Mutating a minibinder against a Nitrospinaceae DUF5069 protein

The binder covers a mostly helical patch on a DUF5069 domain-containing protein from Nitrospinaceae. Alanines, phenylalanines and an isoleucine give this surface its nonpolar character, while arginines, glutamates and a glutamine offer polar partners.

Target sequence: MQVLDLTKEYPRSPKDSMCGLVHIPRMIDKARAFREHKLGEYIFPCPLDKLVLNFMRVDEIEFADKAYALSETAFAEWLEDTLKIKSAAEKEFINRQILGRKPDNEDRLKYFVDIRNRIDPSRTDIITWVGLLDLEEGH

Starting binder, 63 residues: MKLTKKEKEELKELYEDFKKIMSPEEIISLFFSESFKELFTAYYGEEQFELAKEFIIELAKND

Predicted structure:
């Protein structure tokens, strides 16, 4: 299994999903890169990753061990089993928290807007952190 | 205590998302479940959950 070098390439979009839960494919890419010291300036676990890990009741070490040891198919099977007690409604609720996360104070909003405007100031429709990541990474 | 206009709009959006996969009656049942109460409370707090539950019940009654 080839580990993506995140000093050279972008991880998958934070909007990609697996087993009904967003962000997971991106977390797999970062966790694998973390294990091979290819994470670059990315952070694992970042604040969005922590929301997912808390929902799963899995810490970053176990998540990374599974992501590194398993194929995508085998990981999806482990994830399905891990999430079997979670309802579709609970997954939808957490997906909304992840996808809807916005800057929560004036300093973070200024930082957000500065980055967005450096890339494409016409994209005033982008108001969430996941939207900014997609813009930055060309997803 | 009461919900702000923004909070009510967000709850309406949540209700509509839930309607894609559940009936109004099932949504009410979700808000009476302990597992969902625990999940919601972890992000918003218990007082906010009780306000949200009351508002969701009203949305379901009018649906």
């Amino acid at each position: 299994m080839q580990v993506l070098d995140l000093t050279k390439e972008y991880p998958r979009s934070p909007k990609d999903s697996m087993c009904g839960l967003v962000h997971i494919p991106r977390m797999i890419d970062k966790a694998r890169a973390f294990r091979e010291h290819k994470l670059g300036e990315y952070i694992f676990p970042c604040p969005l990753d922590k929301l997912v890990l808390n929902f799963m009741r899995v810490d970053e070490i176990e998540f990374a061990d599974k992501a590194y040891a398993l194929s995508e198919t085998a990981f999806a099977e482990w994830l399905e089993d891990t999430l079997k007690i979670k309802s579709a409604a609970e997954k939808e609720f957490i997906n909304r928290q992840i996808l809807g996360r916005k800057p929560d104070n004036e300093d973070r909003l200024k930082y957000f807007v500065d980055i967005r405007n450096r890339i494409d100031p016409s994209r005033t429709d982008i108001i969430t952190w996941v939207g900014l990541l997609d813009l930055e990474e060309g997803h | 205590m009461k919900l702000t206009k923004k909070e009510k709009e967000e709850l309406k959006e949540l209700y509509e998302d839930f309607k894609k996969i559940m009936s109004p009656e099932e949504i009410i049942s979700l808000f009476f479940s302990e597992s969902f109460k625990e999940l919601f409370t972890a992000y918003y707090g218990e007082e906010q959950f009780e306000l949200a539950k009351e508002f969701i019940i009203e949305l379901a009654k009018n649906d």

The patch comprises target A88, A89, E90, E92, F93, I94, R96 and Q97, together with F55 and the loop residue R57. The binder meets it mainly through helices 1 and 3. All structures and binding effects here are computed, not measured. Each step mutates the running best, initially the starting binder; mutated residues always belong to the binder, and their contact partners to the target.

Step 1. A42E and Y43I alter neighbors in helix 3. A42 has no steady contact, while Y43 rests against target L51, F93, I94 and Q97. Computed binding goes up, and both mutations enter the running best. E42 forms a salt bridge with R57, and I43 touches only F93. The new charge pair may outweigh the lost packing, though the two effects cannot be separated.

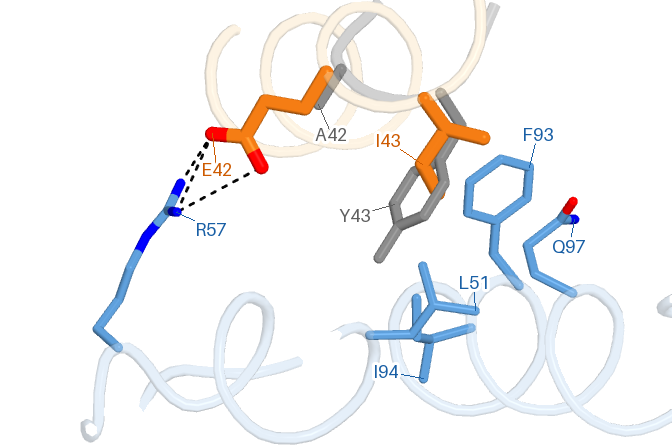
A42E and Y43I near target L51, R57, F93, I94 and Q97, with old side chains gray, new ones orange and target residues blue. Dashes in these pictures mark polar contacts in a single prediction; some don't hold up in repeat predictions, and the text doesn't count them.

Step 2. F40M and Y44F replace two helix 3 rings that contact target F93; Y44 also touches Q97 and hydrogen bonds to it. The variant scores far below the running best. Both new residues reach F93, but position 44 loses Q97, and binder I43 loses F93. Removing the tyrosine hydroxyl plausibly contributes, as may losing the ring at 40.

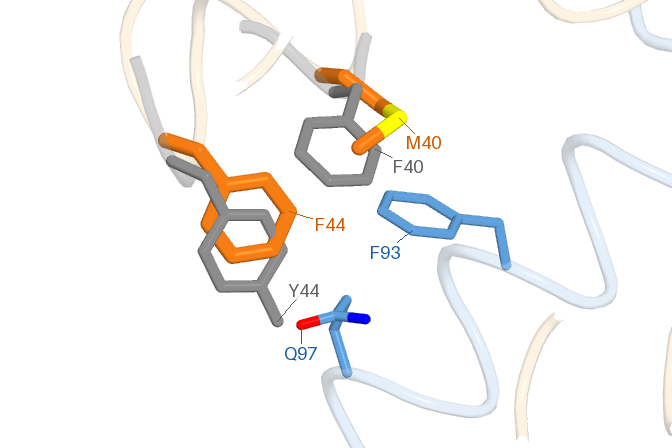
F40M and Y44F with target F93 and Q97.

Step 3. F18Y changes a helix 1 residue lying against target A89 and E92, and L30N a helix 2 residue touching A89. Computed binding goes down sharply. Those contacts persist, Y18 adds a hydrogen bond to the A89 backbone, and binder I43 reaches Q97. The contacts do not explain the loss, although burying polar groups may be costly.

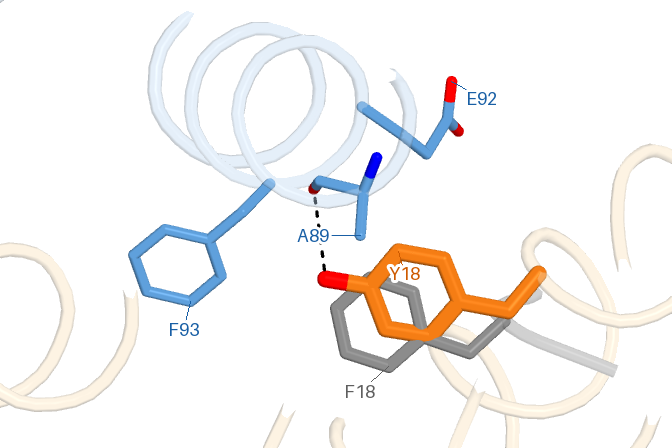
F18Y beside target A89, E92 and F93.

Step 4. E10Q and F18H both fall in helix 1, where E10 grazes target R96 and F18 covers A89 and E92. The pair is computed to be strongly unfavorable. No reliable bound structure emerges, so new contacts are unknown. Histidine may be too polar to replace phenylalanine over an alanine.

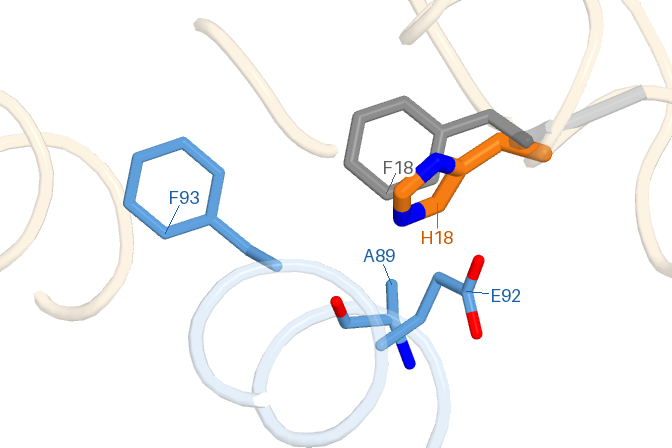
F18H laid onto the earlier design's pose, with target A89, E92 and F93.

Step 5. F18N replaces the same ring over A89 and E92, while S35H replaces a helix 3 serine hydrogen bonded to target E90. This design greatly underperforms in silico, and its placement is uncertain. Asparagine offers little nonpolar surface, and histidine may not fit where serine does.

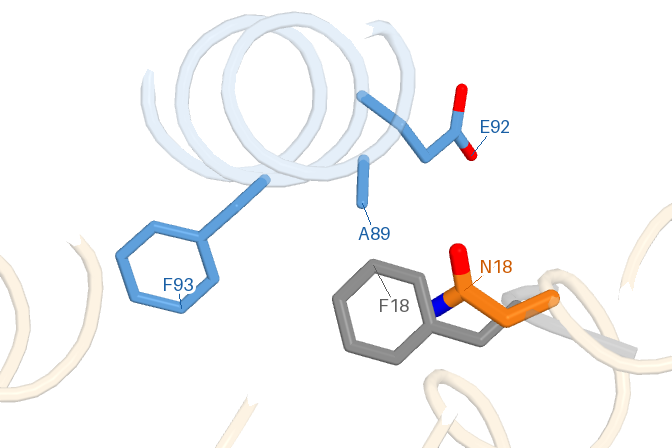
F18N overlaid on the earlier design's pose, near target A89, E92 and F93.

Step 6. K6A shortens a helix 1 lysine with no steady target contact, and F40Y adds a hydroxyl to a ring touching F93. The result outperforms the running best in silico and replaces it. A6 makes no steady contact either, and Y40 still meets F93, so the contacts leave the gain unexplained.

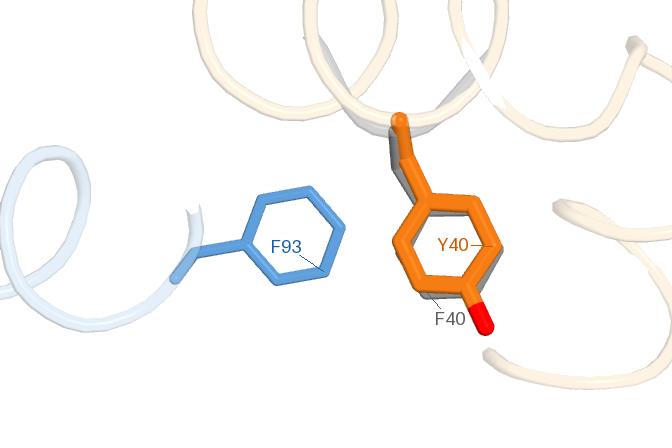
F40Y next to target F93.

Step 7. L14N changes a helix 1 leucine resting on target F93 and R96, and Y44T changes the tyrosine spanning F93 and Q97. Computed binding goes down steeply, with no dependable model of the complex. Both replacements probably offer F93 less nonpolar cover, and threonine may be too short to reach Q97.

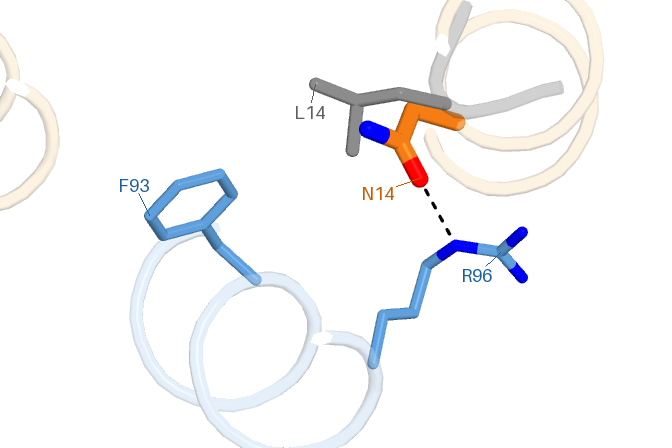
L14N with target F93 and R96.

Step 8. E13Y is paired with L39F. In helix 1, E13 forms a salt bridge with target R96; in helix 3, L39 nestles among F55, E90, F93 and I94. The pair scores far below the running best and cannot be placed reliably. Tyrosine lacks the charge that suits R96, and phenylalanine may crowd the leucine's site.

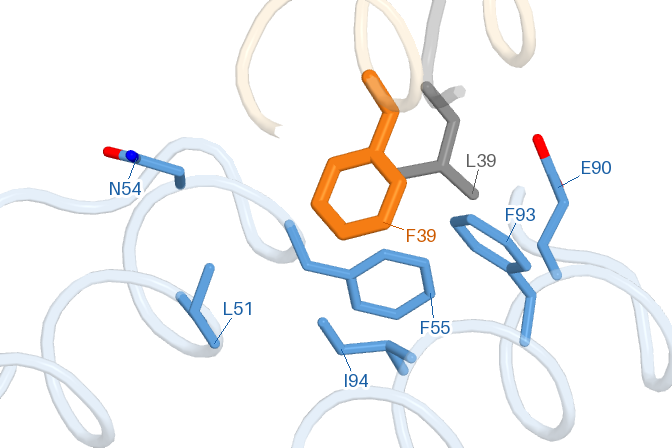
L39F among target L51, N54, F55, E90, F93 and I94.

Step 9. I21L reshapes the helix 1 contact with target A88, while L30W enlarges a side chain touching A89. The combination is computed to be highly unfavorable, and the bound arrangement is unresolved. Tryptophan may be too bulky here, though altered branching at 21 could also matter.

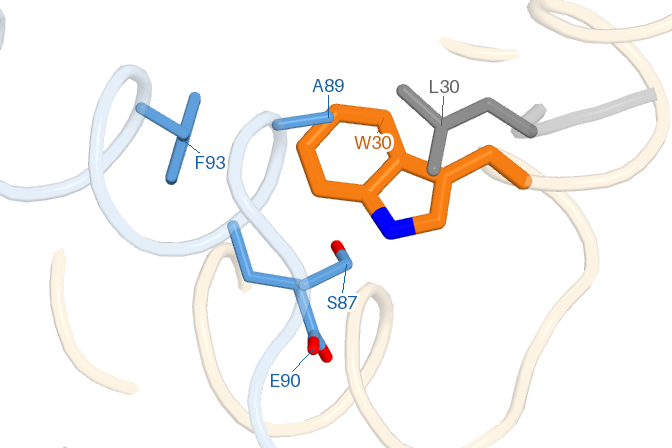
L30W near target S87, A89, E90 and F93.

Step 10. L14E replaces the leucine on target F93 and R96, and M22W replaces a loop methionine touching A89. The variant underperforms by a wide margin in silico, leaving no trustworthy contacts. Although glutamate could pair with R96, burying its charge beside F93 is probably costly, and tryptophan may add crowding.

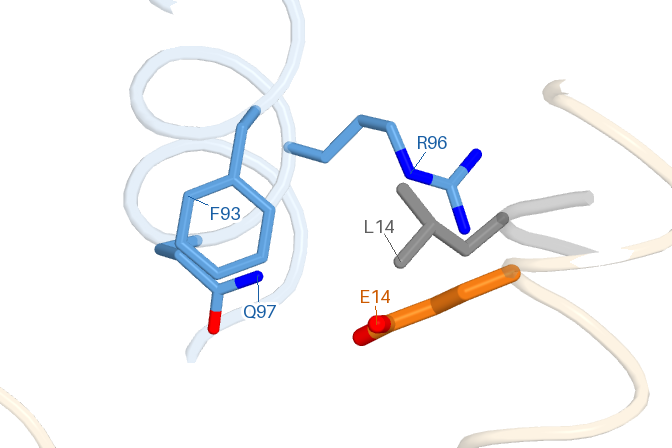
L14E beside target F93, R96 and Q97.

Step 11. E42I and Y44D exchange the glutamate paired with target R57 and the tyrosine contacting F93 and Q97. Computed binding goes far down. Neither new residue holds a steady contact, and binder L39 loses I94, although binder I43 gains Q97. Giving up a salt bridge, a hydrogen bond and ring packing together likely explains the drop.

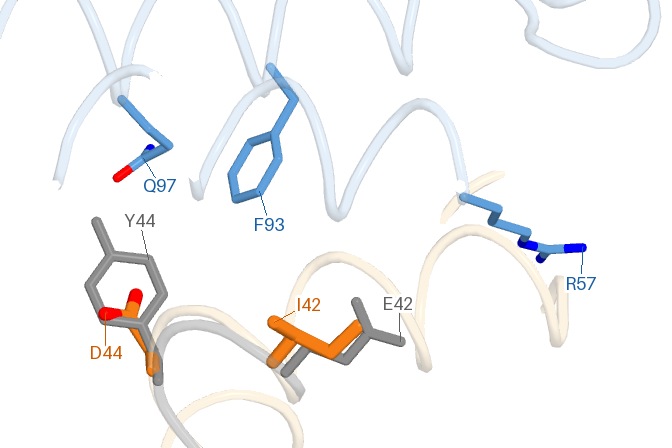
E42I and Y44D with target R57, F93 and Q97.

Step 12. F18L and L30K change two residues that meet target A89, with F18 also touching E92. The design scores far below the running best, and no binding geometry is convincing. Leucine may underfill the ring's space, while lysine brings a charge toward a nonpolar spot.

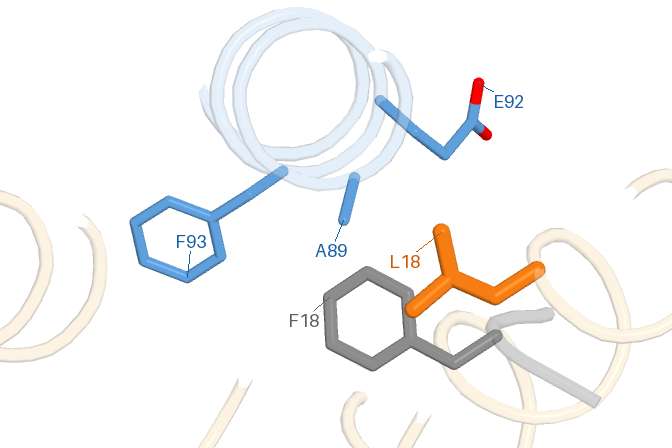
F18L near target A89, E92 and F93.

Step 13. L14Y and F36M alter contacts with target F93 from helices 1 and 3, respectively; L14 also touches R96. Together they are computed to be very unfavorable. The complex is too uncertain to inspect, but a larger residue at 14 and a flexible one at 36 may spoil the fit around F93.

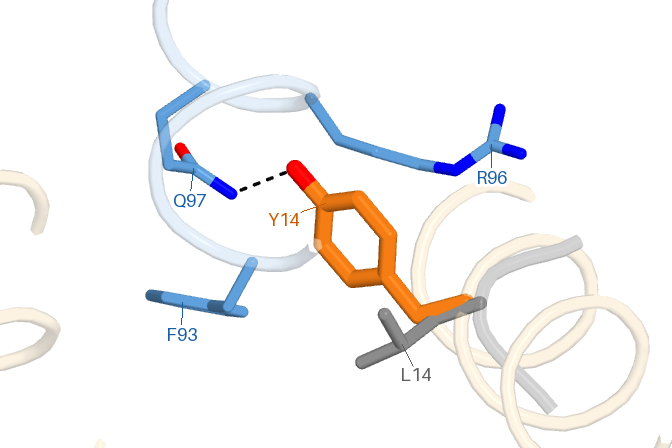
L14Y with target F93, R96 and Q97.

Step 14. L30A trims the leucine against target A89, and F36K substitutes lysine for a ring against F93. Computed binding goes down heavily, and the binder finds no well-defined position. A charge in place of aromatic packing is a likely liability, though it is not tested alone.

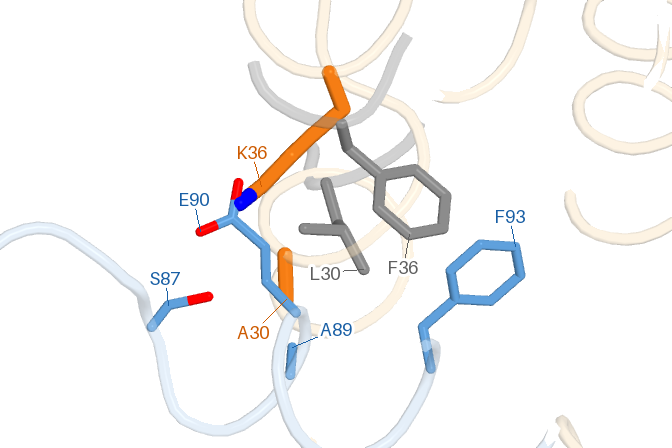
L30A and F36K laid onto the earlier design's pose, with target S87, A89, E90 and F93.

Step 15. D17S accompanies L39F. In helix 1, D17 lies against target R96 in a salt bridge, close to the like-charged E92; L39 contacts F55, E90, F93 and I94. The variant severely underperforms in silico and yields no reliable complex. Serine gives up the charge pair, and a second loss involving L39F strengthens the suspicion of crowding.

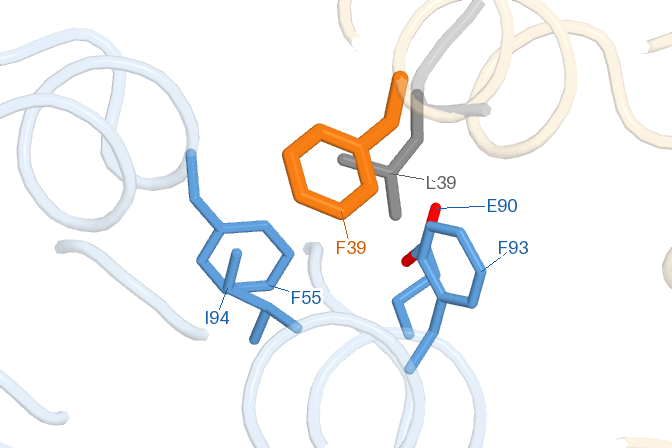
L39F amid target F55, E90, F93 and I94.

Step 16. D17K reverses the charge beside target R96 and E92, and F36W enlarges a ring touching F93. The pair scores far below the running best. K17 forms a salt bridge with E92, W36 contacts E90 and F93, and binder I43 gains Q97, but binder positions 14 and 17 both lose R96. Holding R96 may matter more than pairing with E92, or tryptophan may disturb the fit.

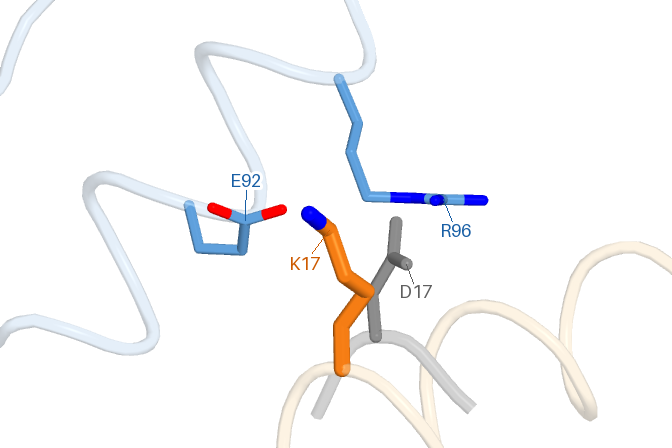
D17K with target E92 and R96.

Step 17. M22Q and L30T put polar side chains at the loop and helix 2 positions resting on target A89. Computed binding goes up, making this the running best. Q22 and T30 only brush A89, so close packing from these positions appears dispensable. Polar residues may suit a partly exposed rim, but the contacts alone do not explain the gain.

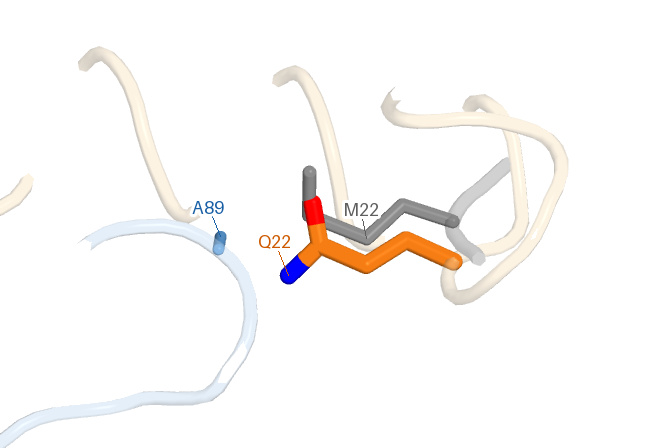
M22Q beside target A89.

Step 18. K2E reverses a loop charge with no steady target contact, and Y44Q replaces the tyrosine that touches F93 and hydrogen bonds to Q97. Computed binding is about unchanged, and the running best stays. E2 finds no steady partner; Q44 loses the ring's packing but keeps the hydrogen bond. Elsewhere, binder D17 gains packing against E92 and binder L39 loses I94. Set beside the phenylalanine, threonine and aspartate variants, this suggests that bonding to Q97 matters more than the ring.

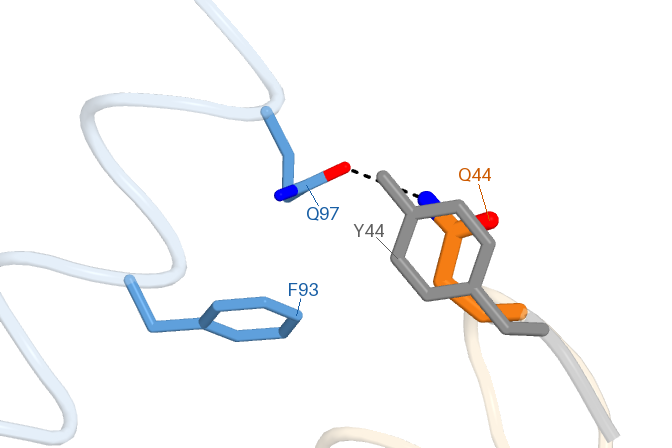
Y44Q with target F93 and Q97.

The best design overall comes from step 17. It carries K6A, M22Q, L30T, F40Y, A42E and Y43I, scores far above the starting binder, and has a confidently predicted interface.

Final sequence: MKLTKAEKEELKELYEDFKKIQSPEEIISTFFSESFKELYTEIYGEEQFELAKEFIIELAKND

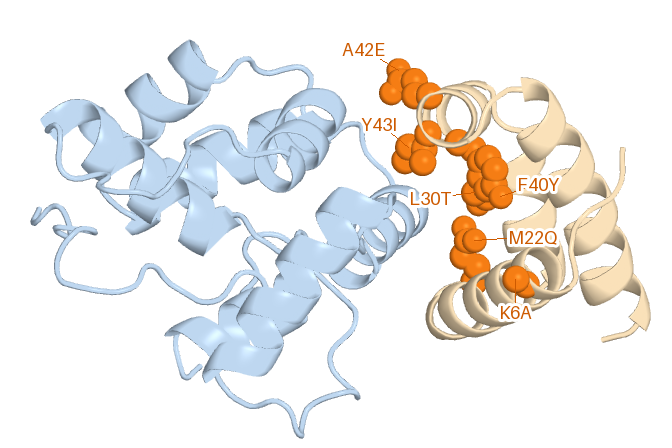
The final complex, with the target pale blue, the binder pale orange and side chains that differ from the start as orange spheres.

The predictions favor a binder that surrounds target F93 with closely fitted nonpolar surface: leucines at 14 and 39, phenylalanine at 36, tyrosine at 40 and isoleucine at 43. Binder F18 and I21 extend that cover over target A89 and A88, while positions 22 and 30 accept modest, neutral polar residues. Around this core, the favored design sets acidic residues at 10, 13 and 17 against target R96, glutamate at 42 against R57, and serine at 35 against E90, with tyrosine or glutamine at 44 hydrogen bonding to Q97.

The same predictions argue against polar or bulky residues at 14, replacing the phenylalanines at 18 and 36, enlarging 30 or 39, and giving up the polar links to target R57, R96 and Q97. Because every step changes two residues, each preference remains an inference from paired mutations.